# Substitutions in a minibinder against a Streptomyces toxin

The binder covers a largely helical surface on the toxin component of a Streptomyces toxin-antitoxin system, together with the edge of a β-strand. The 71-residue minibinder pairs its own strand with that edge, while its second and third helices rest against hydrophobic side chains and arginines near the target's C-terminus.

Target sequence: MNASWSTRRAARRLAGAVTAQLGGPVPSRRLCEEMCRAMSRMRGGRPVDLRFVDFPPGTITGLALVREEGDLVLVERRTTGVQQVVAVGHELRHLTQDGHGRCADGAAVSARLLGEAGDVADVLDEVLRAMARDHAPNALEDDAELFGRTVGGLLLPYVADAVRRSGSGPRDGLLERIRTSLGPR

Starting binder sequence: MIKIRIYGFGGDGKPLEYLFKLLEKLENVSEEVVEKIKKDIKSVVDEIDDEEDAENLFEEIYEQTFLPYLV

Predicted structure:
């Protein structure tokens, strides 16, 4: 069965649509915005809005909300640029898996987050309770994870704010040992 | 409906555990190699006193070794 091939192919299509709009590396915010624009085009122009938020520590780093007027993707502001790209990819993939599903708490969550002084902590409690009742099957989560990682890998050269450390040190020795253990790719 | 993703890098406040779970999902990586990499990572992490330095290390491992390995 070639489900992972299908997922990687879709990821290459999204990444290609994003890089077609770029002349070189850009901040992760721009990449995430282009990803949402590309997904919107692929879905017939259905809006996909993006917002950077501060999730409560130790909870989540991304969230997709399906609304009547279009979709909203939230991503953690404080993670690295590559993690933001991966998280957005993960959430965008969920939008393609579920179509137009939503719950009663979802509309209330969207209204609060669109407010200027929205408090994600209050919304998160409602979101976590909704998740306990209605979460994606393991196979769909595995699909979204693979999709997001693949897009992140393909867009990594374009992330201007990716974490990089130059020079030598214990960390460089560690990274080389890991690469050697993983072998050639 | 709200689609909620709980899992992401550092999302549950346990980035080392997240990294190890991701390592176990890499295709064509033997259990022996996985355990060796975990041990190498732990040996370096145990010497780090600064929380920000530890988070940067996890991100470097993810970005420079795990993520490119998938592409």
């Amino acid at each position: 069965m070639n489900a992972s091939w299908s997922t990687r192919r879709a990821a290459r299509r999204l990444a290609g649509a994003v890089t077609a709009q770029l002349g070189g590396p850009v901040p992760s915010r721009r990449l995430c915005e282009e990803m949402c624009r590309a997904m919107s085009r692929m879905r017939g122009g259905r809006p996909v809005d993006l917002r950077f938020v501060d999730f409560p520590p130790g909870t989540i780093t991304g969230l997709a909300l399906v609304r009547e007027e279009g979709d909203l993707v939230l991503v953690e502001r404080r993670t690295t640029g590559v993690q933001q790209v991966v998280a957005v990819g993960h959430e965008l993939r969920h939008l393609t898996q579920d179509g137009h599903g939503r719950c009663a708490d979802g509309a209330a969550v969207s209204a609060r987050l669109l407010g200027e002084a929205g408090d994600v902590a209050d919304v998160l409690d409602e979101v976590l309770r909704a998740m306990a009742r209605d979460h994606a099957p393991n196979a769909l989560e595995d699909d979204a994870e693979l999709f997001g990682r693949t897009v992140g890998g393909l867009l990594l050269p374009y992330v201007a704010d990716a974490v990089r450390r130059s020079g030598s040190g214990p960390r460089d020795g560690l990274l080389e040992r890991i690469r050697t253990s993983l072998g050639p790719r | 409906m709200i689609k909620i993703r709980i899992y992401g890098f550092g999302g549950d406040g346990k980035p080392l555990e997240y990294l190890f779970k991701l390592l176990e999902k890499l295709e064509n990586v033997s259990e022996e190699v996985v355990e060796k990499i975990k041990k190498d990572i732990k040996s370096v992490v145990d010497e780090i006193d600064d929380e920000e330095d530890a988070e940067n290390l996890f991100e470097e491992i993810y970005e420079q070794t795990f993520l490119p390995y998938l592409v």

All structures and effects come from comparing computed models, not from measurement. Each design is judged against the working design, the best one so far, which is initially the starting binder.

## Design 1: F66P

The predicted effect of F66P is unfavorable for binding. Binder F66, in the third helix, only grazes target I178, yet the variant cannot be placed reliably. Proline lacks a backbone NH and may disrupt the helix that presents neighboring interface residues. F66 stays.

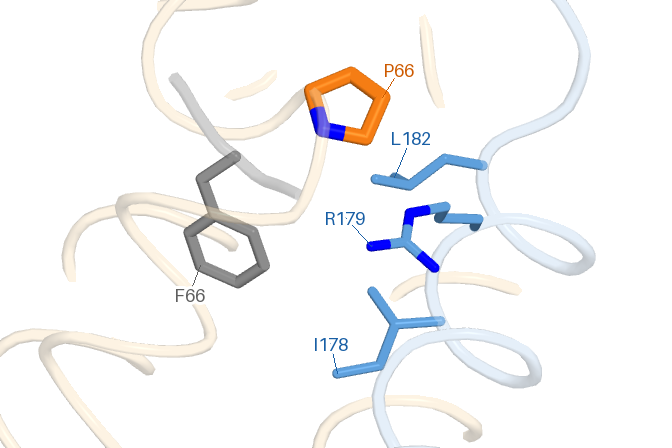
F66P laid onto the earlier pose near target I178, R179 and L182, with the old side chain gray, the new one orange and target residues blue. These views use one predicted model apiece and draw its polar contacts as dashes; the text goes by what most predictions agree on, which may be fewer bonds.

## Design 2: V29W

With V29W, the binder is expected to engage the target less readily. Binder V29 sits in a loop against target L182, whereas the tryptophan variant yields no dependable complex. The indole is plausibly too large for this space, and valine is kept.

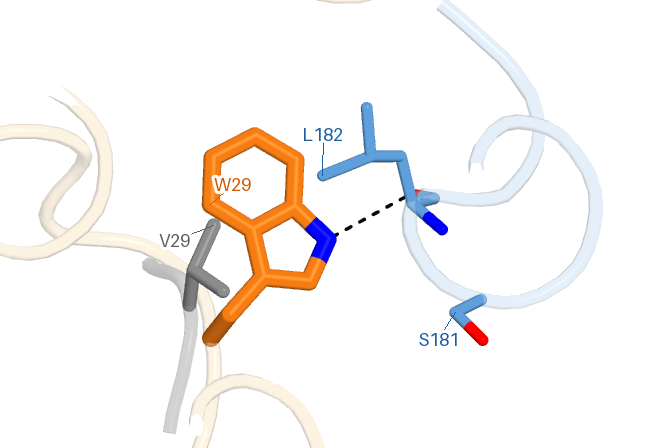
V29W beside target S181 and L182.

## Design 3: L57Y

Given L57Y, affinity is predicted to decrease. Binder L57, in the third helix, lies against target R171 and L174. With tyrosine the binding mode becomes uncertain, perhaps because a rigid ring cannot fit where leucine does. The substitution is dropped.

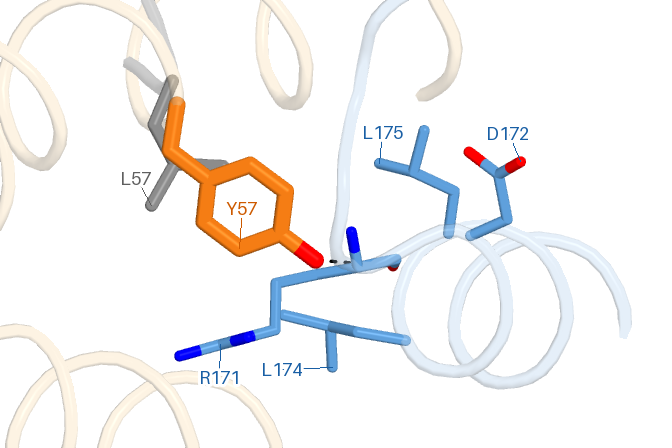
L57Y among target R171, D172, L174 and L175.

## Design 4: Q64L

The Q64L variant is modelled to bind about as well. Binder Q64, in the third helix, contacts target L175 and hydrogen bonds to target R179. Leucine keeps the first contact and bonds to R179 through its backbone, while the pose shifts and binder F66 settles onto target I178. The amide appears dispensable, but the working design is unchanged.

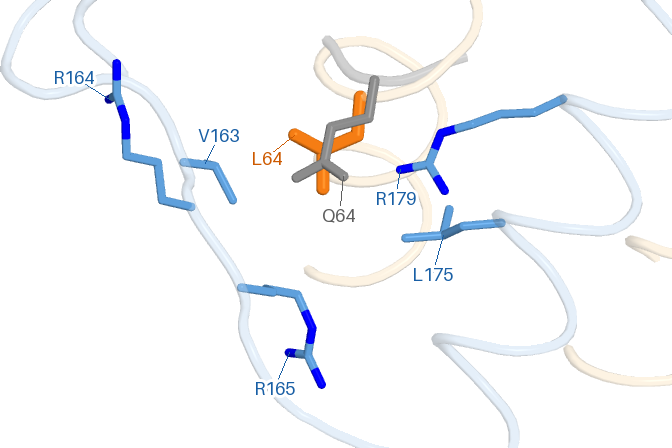
Q64L with target V163, R165, L175 and R179.

## Design 5: I61Y

I61Y has an unfavorable computed effect on binding. Binder I61, also in the third helix, nestles against target L175 and I178, and no trustworthy pose emerges for tyrosine. This aliphatic patch may lack room for a ring with a polar tip. I61 is retained.

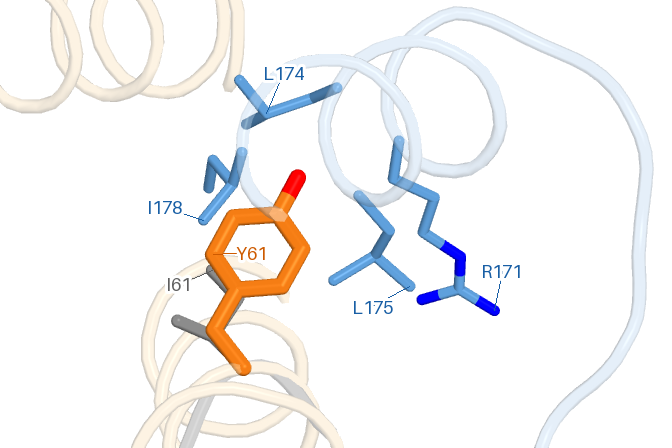
I61Y facing target R171, L174, L175 and I178.

## Design 6: E63R

Carrying E63R, the binder is predicted to bind less readily. Binder E63, in the third helix, hydrogen bonds to target T80 and the backbone of target V163, and touches target V82. The arginine variant has no reliable placement, possibly because its side chain cannot accept hydrogen bonds as glutamate does. E63 stays.

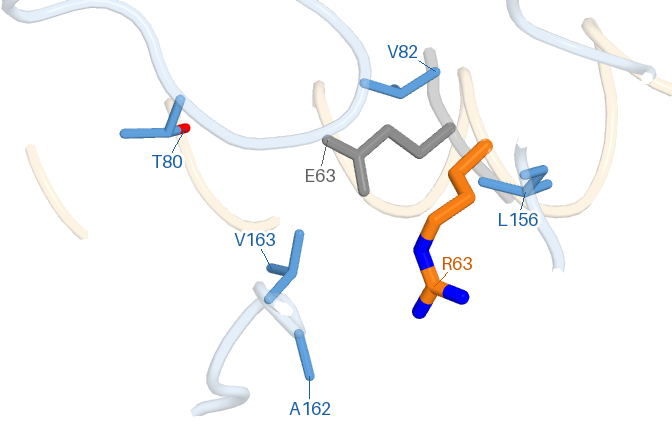
E63R near target T80, V82, L156 and V163.

## Design 7: R5Y

With R5Y, affinity is expected to increase. Binder R5, on the strand, contacts only target H90. Y5 instead lies against target A64, V66 and H94 and pairs its backbone with A64, while binder K3 gains a backbone bond to target V66. The ring seems to help seat the strand along the target's edge. This variant becomes the working design.

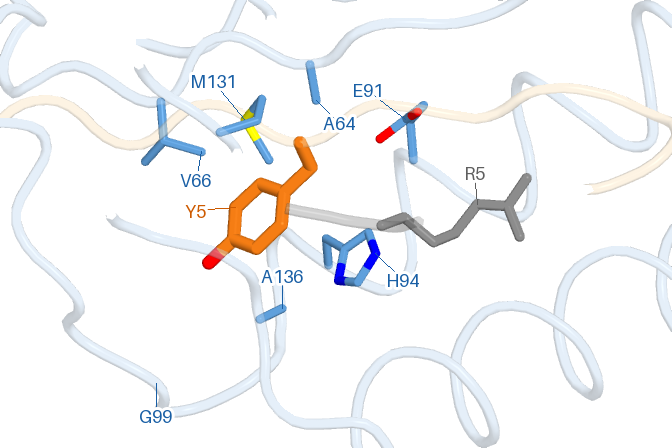
R5Y with target A64, V66, E91 and H94, the old binder laid onto the new pose.

## Design 8: D53E

The D53E variant is predicted to bind better. Binder D53, in the third helix, reaches target R171 only through a backbone hydrogen bond. Glutamate keeps that bond and adds packing and a salt bridge, presumably because its extra methylene extends its reach. E53 is carried forward.

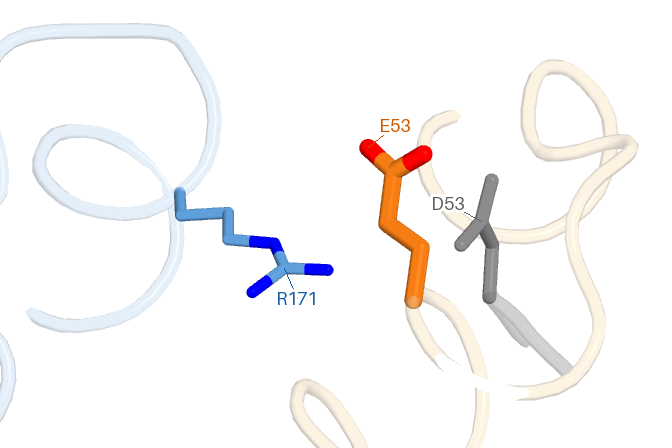
D53E beside target R171.

## Design 9: Y5L

The modelled effect of Y5L is unfavorable for binding. In the working design, Y5 touches target A64, V66, H94 and the loop from G101 to C103. Leucine holds no consistent contact, and binder K3 loses its backbone bond to target V66. Hydrophobicity alone appears insufficient here, and tyrosine stays.

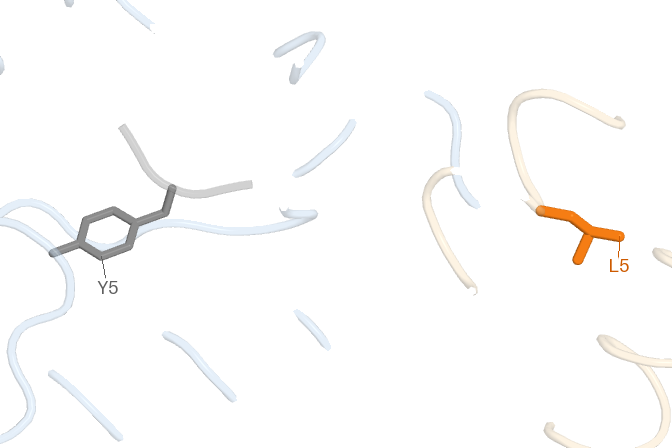
Y5L, with the old binder superimposed on the new pose.

## Design 10: E59M

With E59M, the binder is computed to bind more readily. Binder E59, in the third helix, now only skims target T80 and Q83, and methionine touches target T79 and Q83 just as lightly. A few contacts elsewhere disappear, so the contacts do not explain the gain. M59 joins the working design.

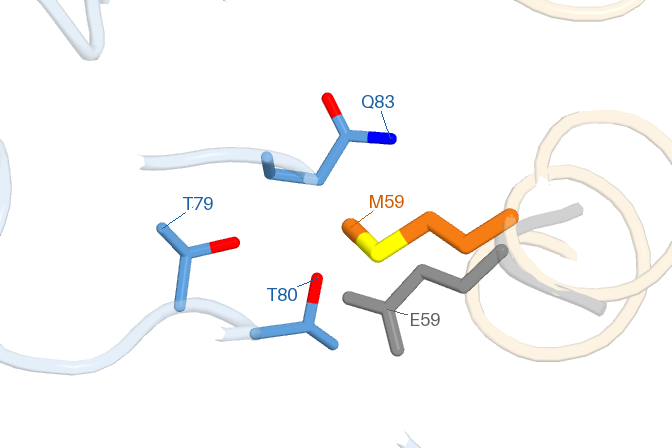
E59M near target T79, T80 and Q83.

## Design 11: I2Y

After I2Y, affinity is expected to stay about level. Binder I2, just ahead of the strand, contacts target L65, R67, G106, A107 and S110. Tyrosine retains only R67 and G106, but gains elsewhere, including binder K3 against target V66, may compensate. The working design keeps I2.

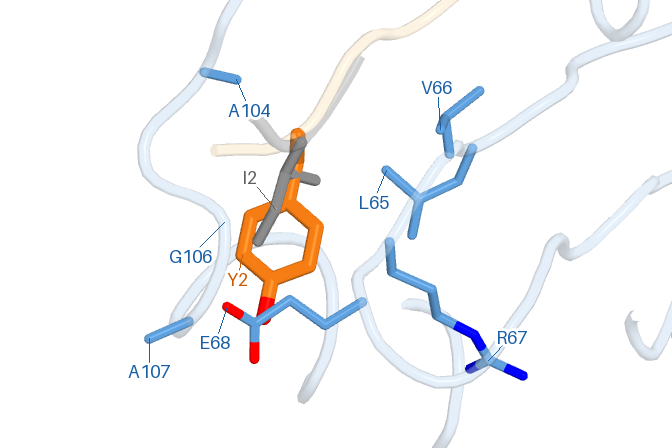
I2Y with target L65, R67, G106 and A107.

## Design 12: F9T

The F9T variant is predicted to bind worse. Binder F9, in the loop after the strand, brushes target T61 and Q83, while threonine makes no lasting contact. Binder I2 and I4 also lose backbone bonds to the target, suggesting that the ring helps position this segment. F9 stays.

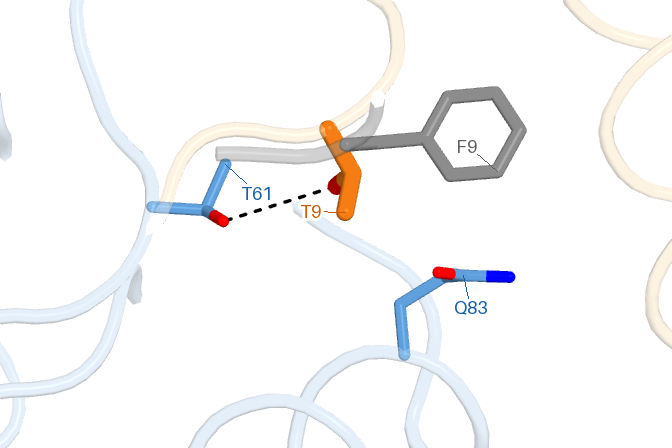
F9T beside target T61 and Q83.

## Design 13: E63M

The computed effect of E63M is strongly unfavorable for binding. Binder E63 hydrogen bonds to target T80 and Q83 in the working design. Methionine forms neither bond and lies against target G153 and L154 instead, while the strand's contacts rearrange. Together with E63R, this suggests that the carboxylate helps orient the binder. Glutamate is retained.

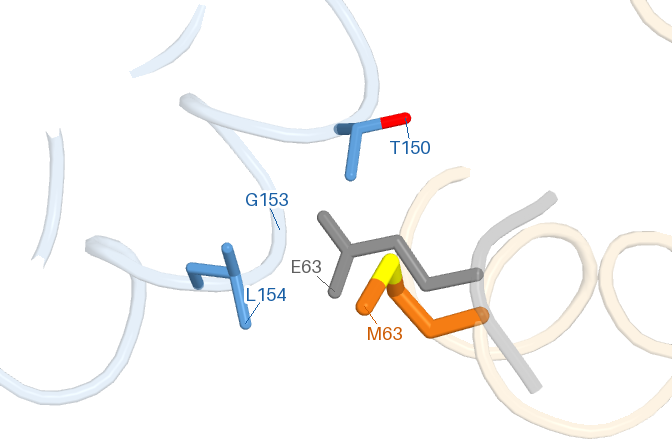
E63M with target T150, G153 and L154, the old binder laid onto the new pose.

## Design 14: T65Y

Bearing T65Y, the binder is expected to bind far less readily. Threonine and tyrosine both contact target L175, I178 and R179 from the third helix, so local contacts do not explain the loss. The larger ring may displace the binder, since its distant I2 and I4 lose backbone bonds to the target. T65 stays.

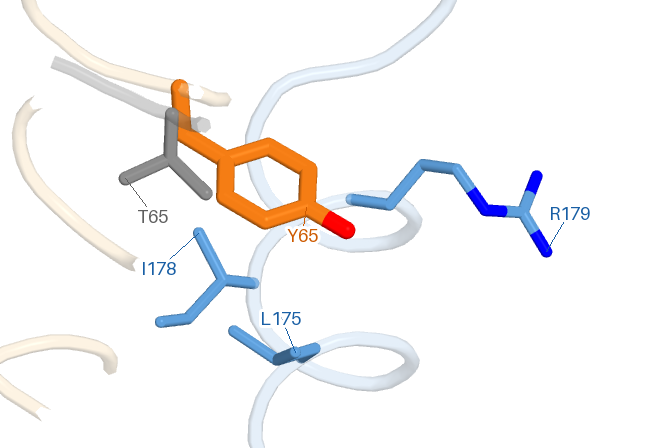
T65Y against target L175, I178 and R179.

## Design 15: L26M

Given L26M, affinity is predicted to increase. Either side chain at this loop position only grazes target L182. Binder F9 gains packing against target Q83 while binder E63 loses its hydrogen bond there, which leaves the reason unclear. M26 enters the working design.

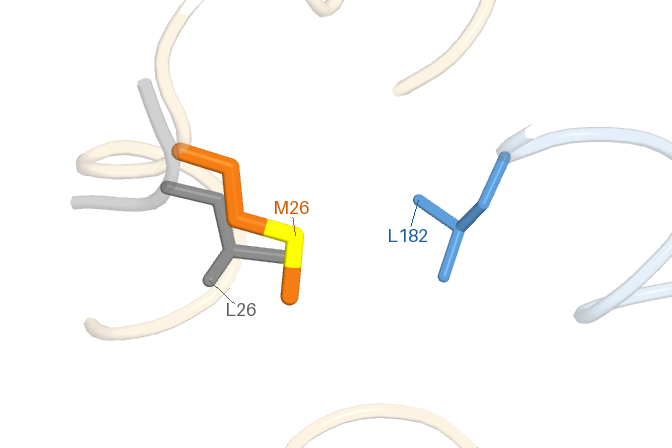
L26M beside target L182.

## Design 16: M59S

The M59S variant is modelled to bind worse. Serine replaces methionine's light contact with target T79 and Q83 by a hydrogen bond to Q83. However, binder Y18 loses its bond to target E145, and binder P68 leaves target L156. With glutamate also ranking below methionine, a nonpolar side chain may suit this position. M59 is kept.

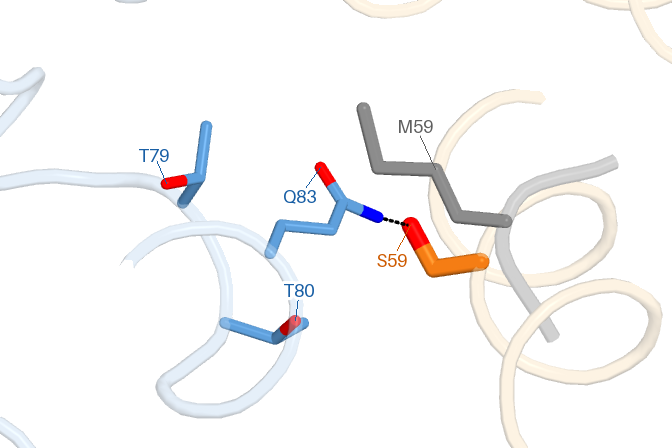
M59S near target T79, T80 and Q83.

## Requirements of the interface

The best design overall is design 15, R5Y+L26M+D53E+E59M. Its interface is modelled with confidence, and its predicted binding is far better than that of the starting binder.

Final sequence: MIKIYIYGFGGDGKPLEYLFKLLEKMENVSEEVVEKIKKDIKSVVDEIDDEEEAENLFMEIYEQTFLPYLV

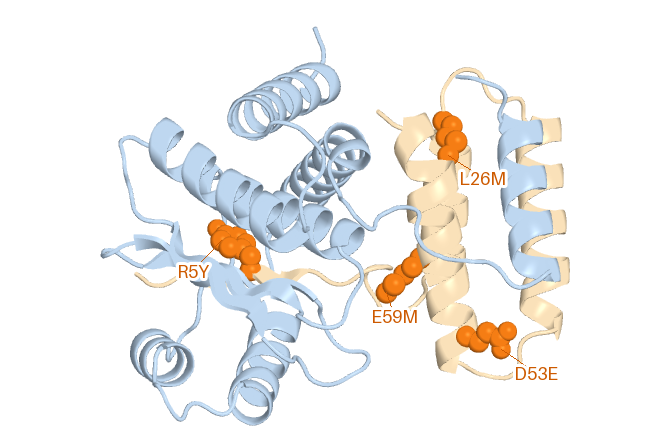
The whole final complex, with the target pale blue, the binder pale orange and the side chains that differ from the start as orange spheres.

The predictions favor a binder strand paired with target T61 to V66, with tyrosine at binder position 5, rather than arginine or leucine, and phenylalanine at position 9. Against target L174, L175, I178 and L182, they favor modestly sized side chains: binder V29, L57, I61 and T65. They also favor glutamate at binder position 63, bonded to target T80, and at position 53, near target R171, although that salt bridge is absent from the final model. Methionine is preferred at binder positions 26 and 59, for reasons the contacts leave open.

The predictions argue against large aromatics at binder positions 29, 57, 61 and 65, proline at 66, and loss of the carboxylate at 63.